Mutating a helical minibinder against a Chromatiaceae plasmid-related protein

The target is a plasmid-related protein from Chromatiaceae, and the sequence used here may be a single domain of it.

Target sequence: MPLEETAPDPVMPSVVTAAATRARQPYRHSRPVFDLRVRIQSEYARRLLRDREFRPAMHALYGIEVILHLVSDDDEAEQVETLIRARLEGLADELQREIARVQILLADRGLDKTRPRYTHPITATVHVASPAIALYANLIQELDRLLMGLDTLWLSGLLPSKERLAVAMRWRHRIGGAGQEFIGLHRRAYAAAERRGQRAAVDAAAREVVSVPEEEVLETDASDEDPPPADEPA

The site is mostly helical, and a 76-residue minibinder lies across it with two helices of its own.

Starting binder sequence: MSEKEKLELKREKMRGIIAQLKEYTRKVSKEYREDIKNSKDPEEKKDLEEEYEEFKKTMGVLLALLLRKLRRLEKE

A model of the two together, with the target as the first chain:
Amino acid sequence: MPLEETAPDPVMPSVVTAAATRARQPYRHSRPVFDLRVRIQSEYARRLLRDREFRPAMHALYGIEVILHLVSDDDEAEQVETLIRARLEGLADELQREIARVQILLADRGLDKTRPRYTHPITATVHVASPAIALYANLIQELDRLLMGLDTLWLSGLLPSKERLAVAMRWRHRIGGAGQEFIGLHRRAYAAAERRGQRAAVDAAAREVVSVPEEEVLETDASDEDPPPADEPA
Amino acid sequence: MSEKEKLELKREKMRGIIAQLKEYTRKVSKEYREDIKNSKDPEEKKDLEEEYEEFKKTMGVLLALLLRKLRRLEKE
Repeated sequence: MPLEETAPDPVMPSVVTAAATRARQPYRHSRPVFDLRVRIQSEYARRLLRDREFRPAMHALYGIEVILHLVSDDDEAEQVETLIRARLEGLADELQREIARVQILLADRGLDKTRPRYTHPITATVHVASPAIALYANLIQELDRLLMGLDTLWLSGLLPSKERLAVAMRWRHRIGGAGQEFIGLHRRAYAAAERRGQRAAVDAAAREVVSVPEEEVLETDASDEDPPPADEPA
Repeated sequence: MSEKEKLELKREKMRGIIAQLKEYTRKVSKEYREDIKNSKDPEEKKDLEEEYEEFKKTMGVLLALLLRKLRRLEKE
């Protein structure tokens, strides 16, 4: 976090200045994490990663952030981003507290260096296009860490199977539920943005045949410096 | 910061968002196509195809709206 306020590297005067945030390397828009490799070992974290809603939830988080740049750049956009971040950080904080509790139990029994081996670990690559995607993907890594600790206690006879499963199911439900909330929010925001876009096209006096696929429309707008809808010269 | 500098910063940010959306869409589309090709369960394959079509439509519309907004910012 360089750049907040004082002079720290950030910010300001250090080896990397604020200009570096914009031009540090070949000119590119700064992106916090592009590809995140997530290695998951425990079964219930694996199930969460493979759940049908998990990938769409990440796409929804990205879509919401894109829509916020379309429709608002004021206090409302900041409030939405803050709510999403607070939701994700709240879950992460609670997971961290549970992980810490489990680590204390493991250390009390001399098991803090003991880890089970897993027969079917998986690795997935998450394309992180926004901080919210990174936070959401990180929840599954945190869950995996919690579950691995619980598995150690269970294999050591210190945790009943029922309690182990209840924790796994509860967290899978909580993380998946947050994802469903984001999918729903995205669908509502997308519908509103789409209606706004249709109105803007009409206002531009476009008489163009709008049967063009969305990507072609995008390419048309992008390839010309000034093909306003006037390309459909009205 | 001057008003002119603020506007150019908005334009630059929008260009970055557009480039990022294009890249995100391309990479995720490739992943969808690979998953569909490798799926052996017909129901899973159908679900993936529907999910992919919705993803493409959504990202395409968002990109069109972003480009339209950038054009307006450049006219300011």

In the middle of the site, one target helix presents His59 and Tyr62, followed by the hydrophobic Val66, Ile67 and Leu70. The binder's first helix also reaches target Arg31, His127 and Ala129, while its second reaches Tyr190 on another target helix. Target Arg52 and Arg55 form a positively charged edge.

All structures and binding effects described here are computed predictions, not laboratory measurements. Each variant is built on the current lead, which is initially the starting design.

1. Y24V replaces a first-helix tyrosine that hydrogen-bonds to target His59 and lies against Tyr62, His127 and Ala129. Predicted affinity drops steeply, and the starting design remains the current lead. The binder can no longer be placed reliably on the target. Valine probably falls short of the surface that the ring covers, and it has no hydroxyl to offer the histidine.

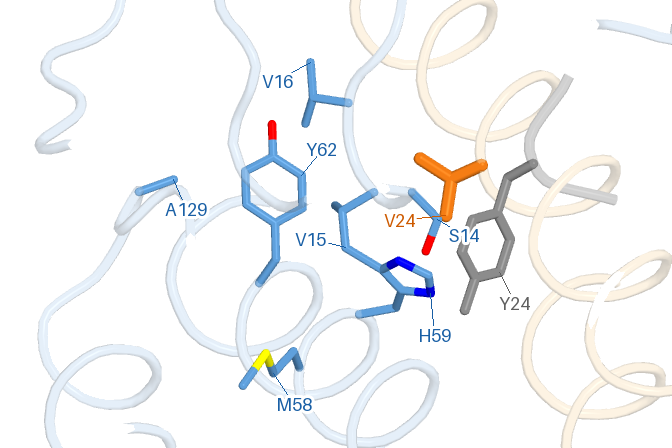
Y24V, with the old side chain in gray, the new one in orange, and target residues including His59, Tyr62 and Ala129 in blue. Only one of the repeated predictions is pictured each time, with dashes for its possible hydrogen bonds; the text goes by what most predictions agree on, which may be fewer bonds.

2. F55Y+R68Y+R71Q alters the second helix. Binder Phe55 rests on target His59, binder Arg68 hydrogen-bonds to the backbone of target Gly197, and binder Arg71 has no regular partner. The model suggests that the combination severely hinders recognition, so it is dropped. No convincing complex forms, and the damage cannot be assigned to any one of the three mutations.

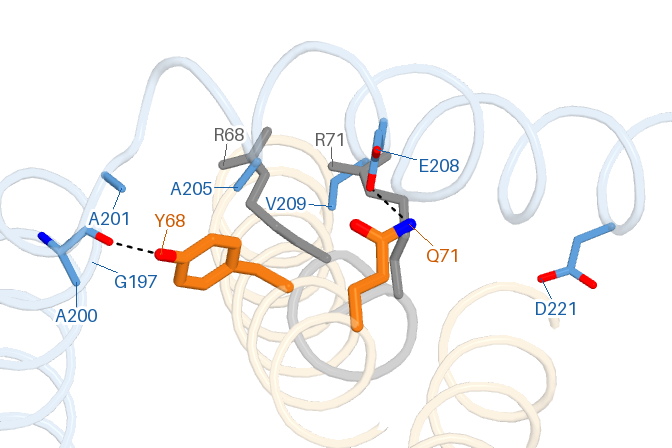
R68Y+R71Q, with target residues including Gly197, Ala201, Glu208 and Asp221.

3. V28N puts an amide in place of a first-helix valine that leans on target His59. With V28N, the binder is expected to bind more tightly, and this variant becomes the current lead. Asn28 still meets the histidine, but the binder settles differently. Its Glu51 gains a salt bridge to target Arg55, its Asp47 packs against target Arg52, and its Ile17 moves from target His69 to Leu70. Binder Tyr24 and Leu62 lose contact with target His127 and Val66, respectively. The benefit may come from this repositioning, since the amide makes no new hydrogen bond to the target.

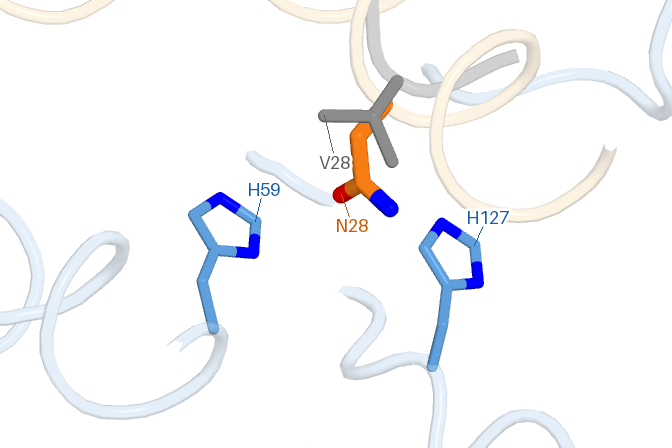
V28N beside target His59 and His127, with the old binder overlaid on the new pose.

4. T58V changes a second-helix threonine that only grazes target His186 and Tyr190. The modelled interface is better than that of the current lead, so T58V is carried forward with V28N. The pose adjusts, and Val58 now sits against target Tyr190. Exchanging a hydroxyl for a methyl preserves the branched shape and presumably gives the aromatic ring a more suitable, nonpolar neighbor.

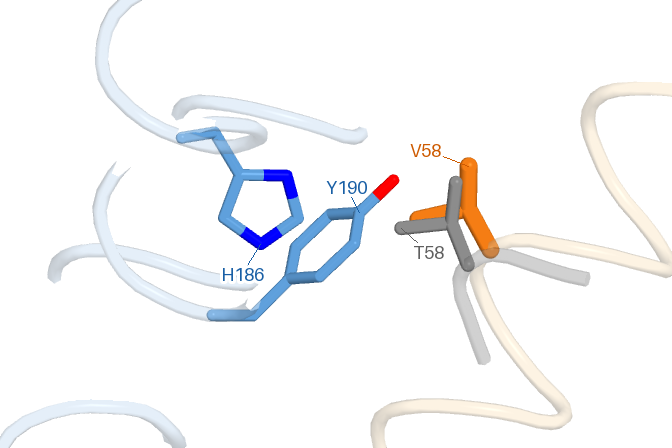
T58V with target His186 and Tyr190.

5. V61I lengthens the valine one turn further along, which also contacts target Tyr190. Computed affinity is essentially maintained, and the current lead keeps valine. Ile61 meets the same ring in a shifted pose, so there seems to be room for the extra carbon but little for it to gain.

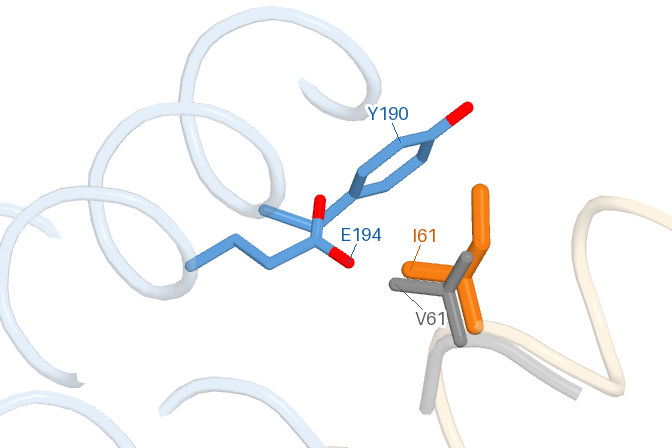
V61I with target Tyr190 and Glu194.

6. E23M+L62V+R72K spans both helices. Binder Glu23 forms a salt bridge with target Arg28, binder Leu62 nestles among target Ile67, His186 and Tyr190, and binder Arg72 makes no lasting contact. Modelling suggests that recognition is badly impaired, and none of the three is kept. The variant has no dependable binding pose. Losing the salt bridge or shortening the leucine could each be responsible, but this variant cannot separate them.

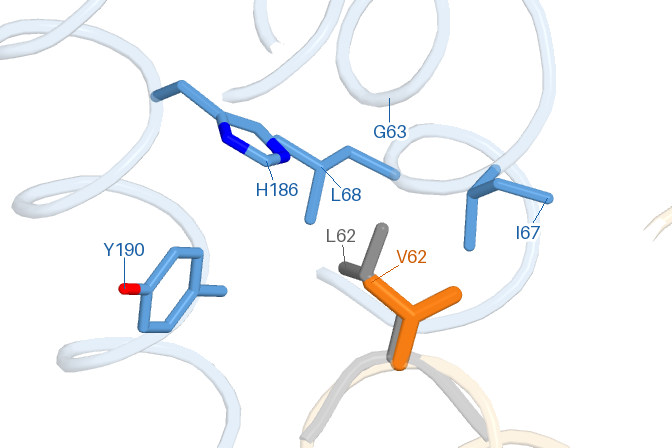
L62V near target Ile67, His186 and Tyr190, with the variant overlaid on the earlier design's pose.

7. R72L removes the charge from that unpartnered arginine near the end of the second helix. The binder is expected to bind about as tightly, so the current lead stands. Leu72 finds no regular partner either. Contacts elsewhere are traded as the pose moves: for example, binder Gln20 gains a hydrogen bond to the backbone of target Ala129, while binder Leu62 leaves target His186. These changes apparently balance out.

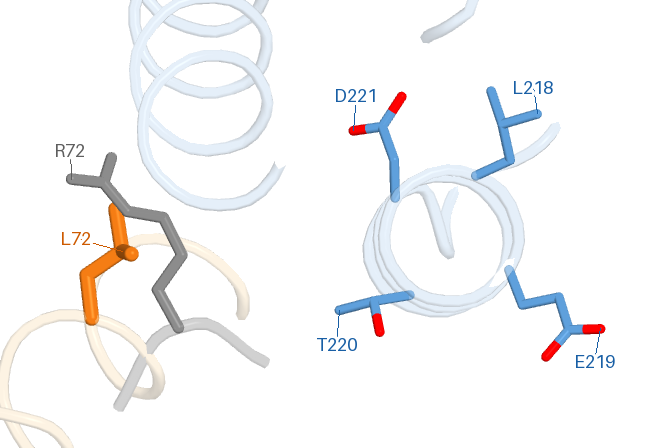
R72L with target Leu218, Glu219, Thr220 and Asp221.

8. F55E puts a carboxylate where the binder's phenyl ring rests on target His59. The predicted interface is far worse than that of the current lead, and Phe55 stays. The model cannot settle on a bound arrangement. A likely explanation is that glutamate gives up the flat packing surface and brings a charge that is costly to remove from water.

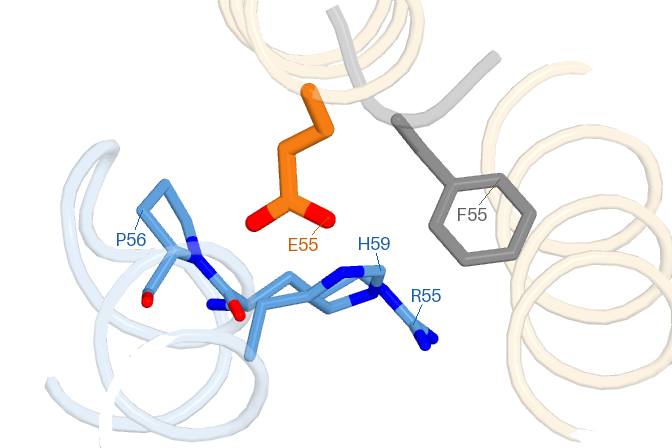
F55E with target Arg55, Pro56 and His59.

9. E76R reverses the side-chain charge of the binder's last residue, which lies beyond the second helix without a persistent target contact. Predicted affinity holds about level, and the mutation is not adopted. Although the pose shifts, Arg76 is also unengaged, which probably explains why its charge matters so little.

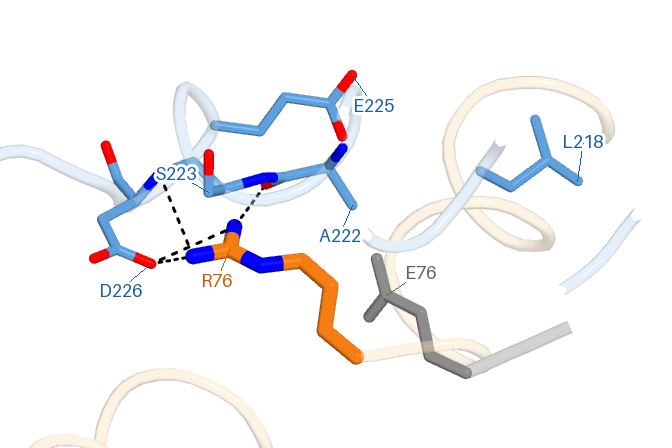
E76R with target residues including Leu218, Glu225 and Asp226.

10. E76Q turns the same free glutamate into a neutral amide. The model suggests no appreciable effect on recognition, leaving the current lead unchanged. The pose moves again, but Gln76 takes no hold on the target. Negative, positive and neutral side chains thus appear interchangeable at this terminus.

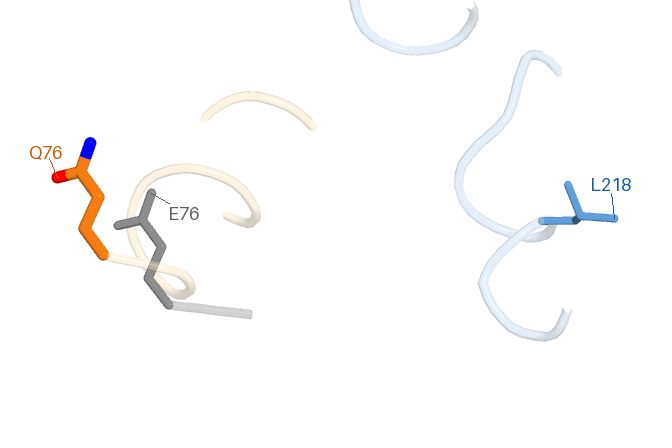
E76Q with target Leu218.

11. L62V, now on its own, shortens the binder leucine that contacts target Ile67, His186 and Tyr190. The binder is expected to bind far less tightly, so Leu62 is retained. No reliable pose emerges, perhaps because valine cannot reach across to both target helices. This mutation is sufficient to produce a loss like that of variant 6, though that does not show E23M or R72K to be harmless.

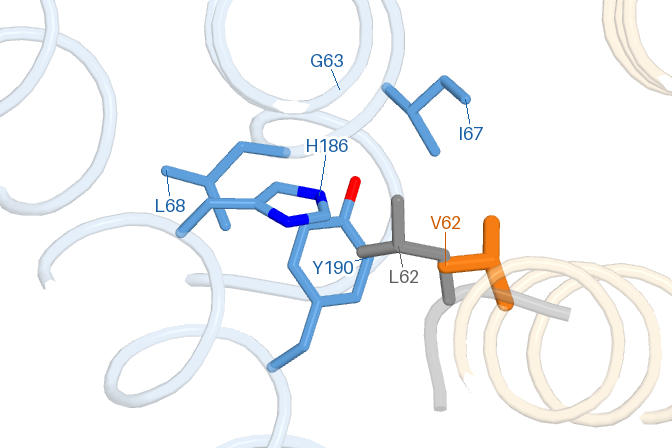
L62V with target Gly63, Ile67, Leu68, His186 and Tyr190.

12. L65I moves the branch point of a second-helix leucine that, in the current lead, touches target Val71, Tyr190, Ala193 and Glu194. The computed interface is much poorer, and the variant is set aside. In the altered pose, Ile65 keeps only target Val71, and binder Leu62 loses target His186. The two side chains have the same volume and similar hydrophobicity, so shape is the probable cause: branching next to the backbone seems to fit badly here.

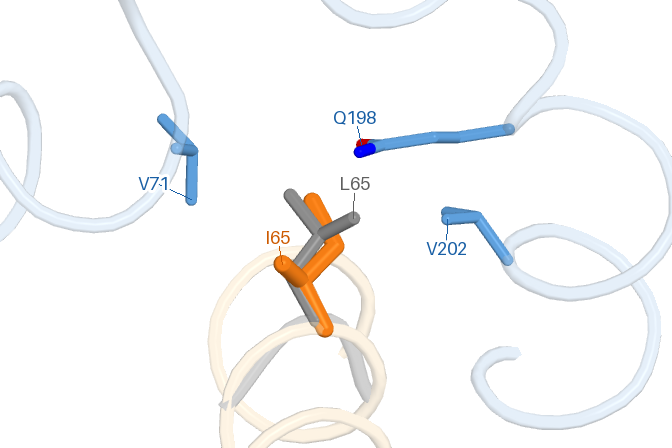
L65I near target Val71, Gln198 and Val202, with the old binder overlaid on the new pose.

13. V61L returns to binder Val61 and its contact with target Tyr190. Predicted affinity decreases, and the current lead again keeps valine. Leu61 only brushes target Tyr190 and Glu194. As the pose shifts, binder Val58, Leu62 and Leu65 lose their contacts with target Tyr190, His186 and Ala193, respectively. Since valine and isoleucine perform alike here, position 61 appears to favor the branching next to the backbone that position 65 tolerates poorly.

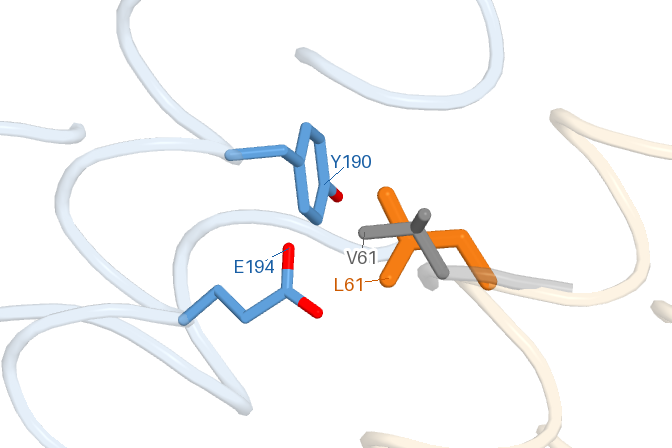
V61L with target Tyr190 and Glu194.

14. I17V+K27L+M59Q changes two first-helix residues and one in the second. Binder Ile17 contacts target Arg31 and Leu70, binder Lys27 lies along target His127, and binder Met59 just reaches target His59. The model suggests enhanced recognition, and all three mutations enter the current lead. Val17 now meets target His69, Leu27 stays on target His127, and Gln59 lightly touches target Tyr62. In the new pose, binder Gln20 gains hydrogen bonds to target Tyr62 and the backbones of Pro32 and Ala129. These may outweigh the packing lost between binder Leu62 and target His186 and Tyr190, and between binder Leu65 and target Val71. No single mutation can be given the credit.

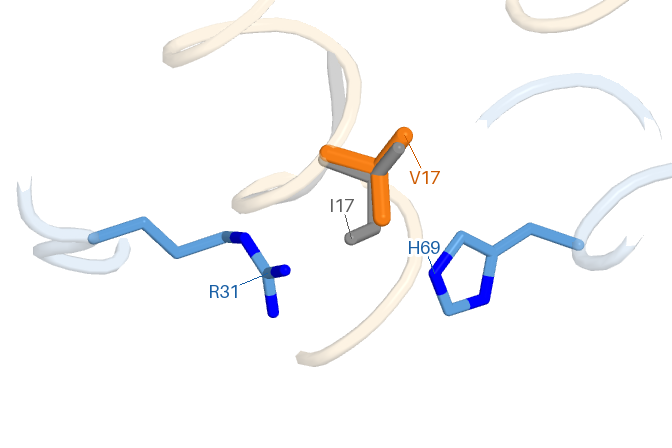
I17V near target Arg31 and His69, with the old binder overlaid on the new pose.

15. D47Y replaces an aspartate early in the second helix that both packs against target Arg52 and forms a salt bridge with it. Binding is expected to be about as tight, so Asp47 stays. Tyr47 lies against the same arginine and hydrogen-bonds to its backbone. Binder Glu51 loses its salt bridge to target Arg55, while binder Glu23 and Tyr24 pick up target Val33 and His127, respectively. The new contacts plausibly offset the lost charge pairs.

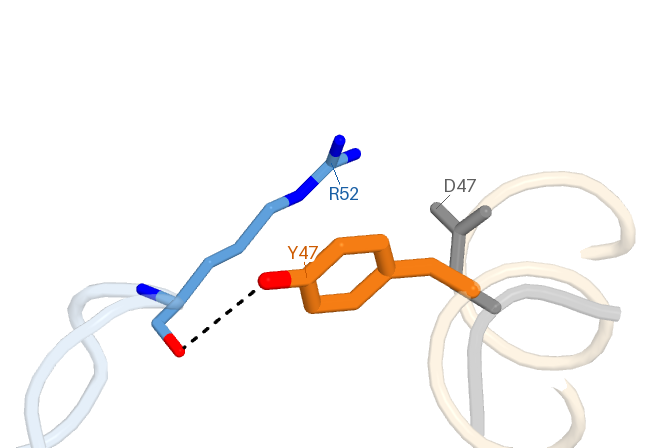
D47Y with target Arg52.

16. F55H substitutes a smaller, more polar ring for the binder phenylalanine on target His59. The modelled interface is roughly equal to that of the current lead, which is retained. His55 preserves the contact. With the shift in pose, binder Val17 gains target Arg31 and binder Tyr24 gains target His127, while binder Tyr32 loses its packing on target His59. Taken with F55E, this suggests that a flat ring matters more here than strong hydrophobicity.

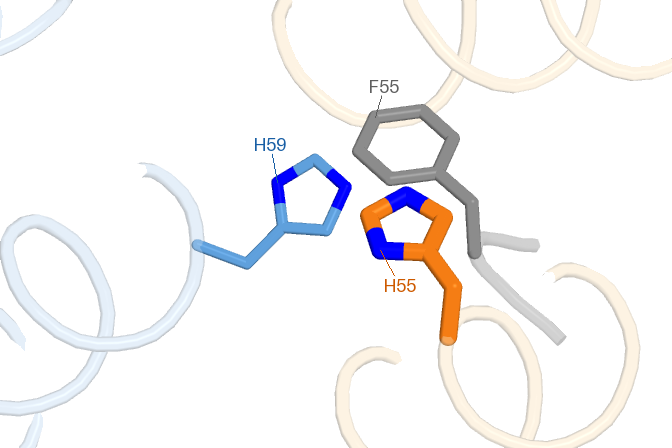
F55H with target His59.

The best design overall is variant 14, which carries I17V+K27L+V28N+T58V+M59Q. It is predicted to bind far better than the starting design, and its interface is modelled with confidence.

Final binder sequence: MSEKEKLELKREKMRGVIAQLKEYTRLNSKEYREDIKNSKDPEEKKDLEEEYEEFKKVQGVLLALLLRKLRRLEKE

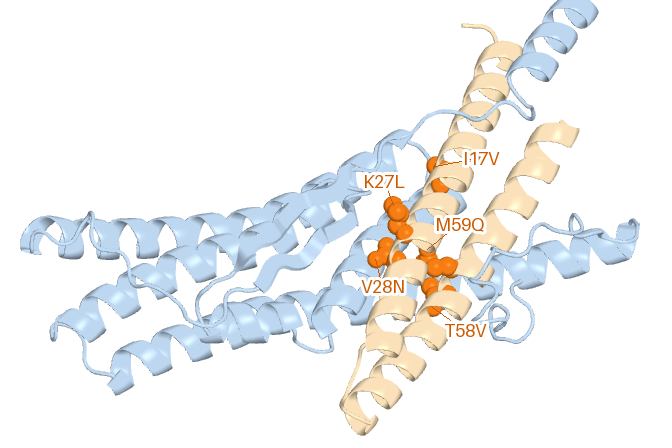
The final complex, with the target in pale blue, the binder in pale orange, and side chains that differ from the start as orange spheres.

The predictions favor a binder that surrounds target His59 and Tyr62 with rings and amides. That means tyrosine at binder position 24, phenylalanine or histidine at 55, and asparagine in preference to valine at 28. Binder Val17, Leu27 and Gln59 are favored as a set, in a pose where binder Gln20 hydrogen-bonds to the target's side chains and backbone. At the charged edge, binder Asp35, Asp47 and Glu51 pair with target Arg52 and Arg55, although tyrosine serves about as well at 47.

Along the target surface formed by Val66, Ile67, Leu70 and Tyr190, the predictions favor nonpolar side chains of particular shapes: valine at binder position 58, valine or isoleucine at 61, and leucine at 62 and 65. Positions 72 and 76 offer no computed gain from the single mutations tried. The changes predicted to weaken binding, and so best avoided, are valine at 24 or 62, glutamate at 55, leucine at 61 and isoleucine at 65, however conservative some of them look in the sequence.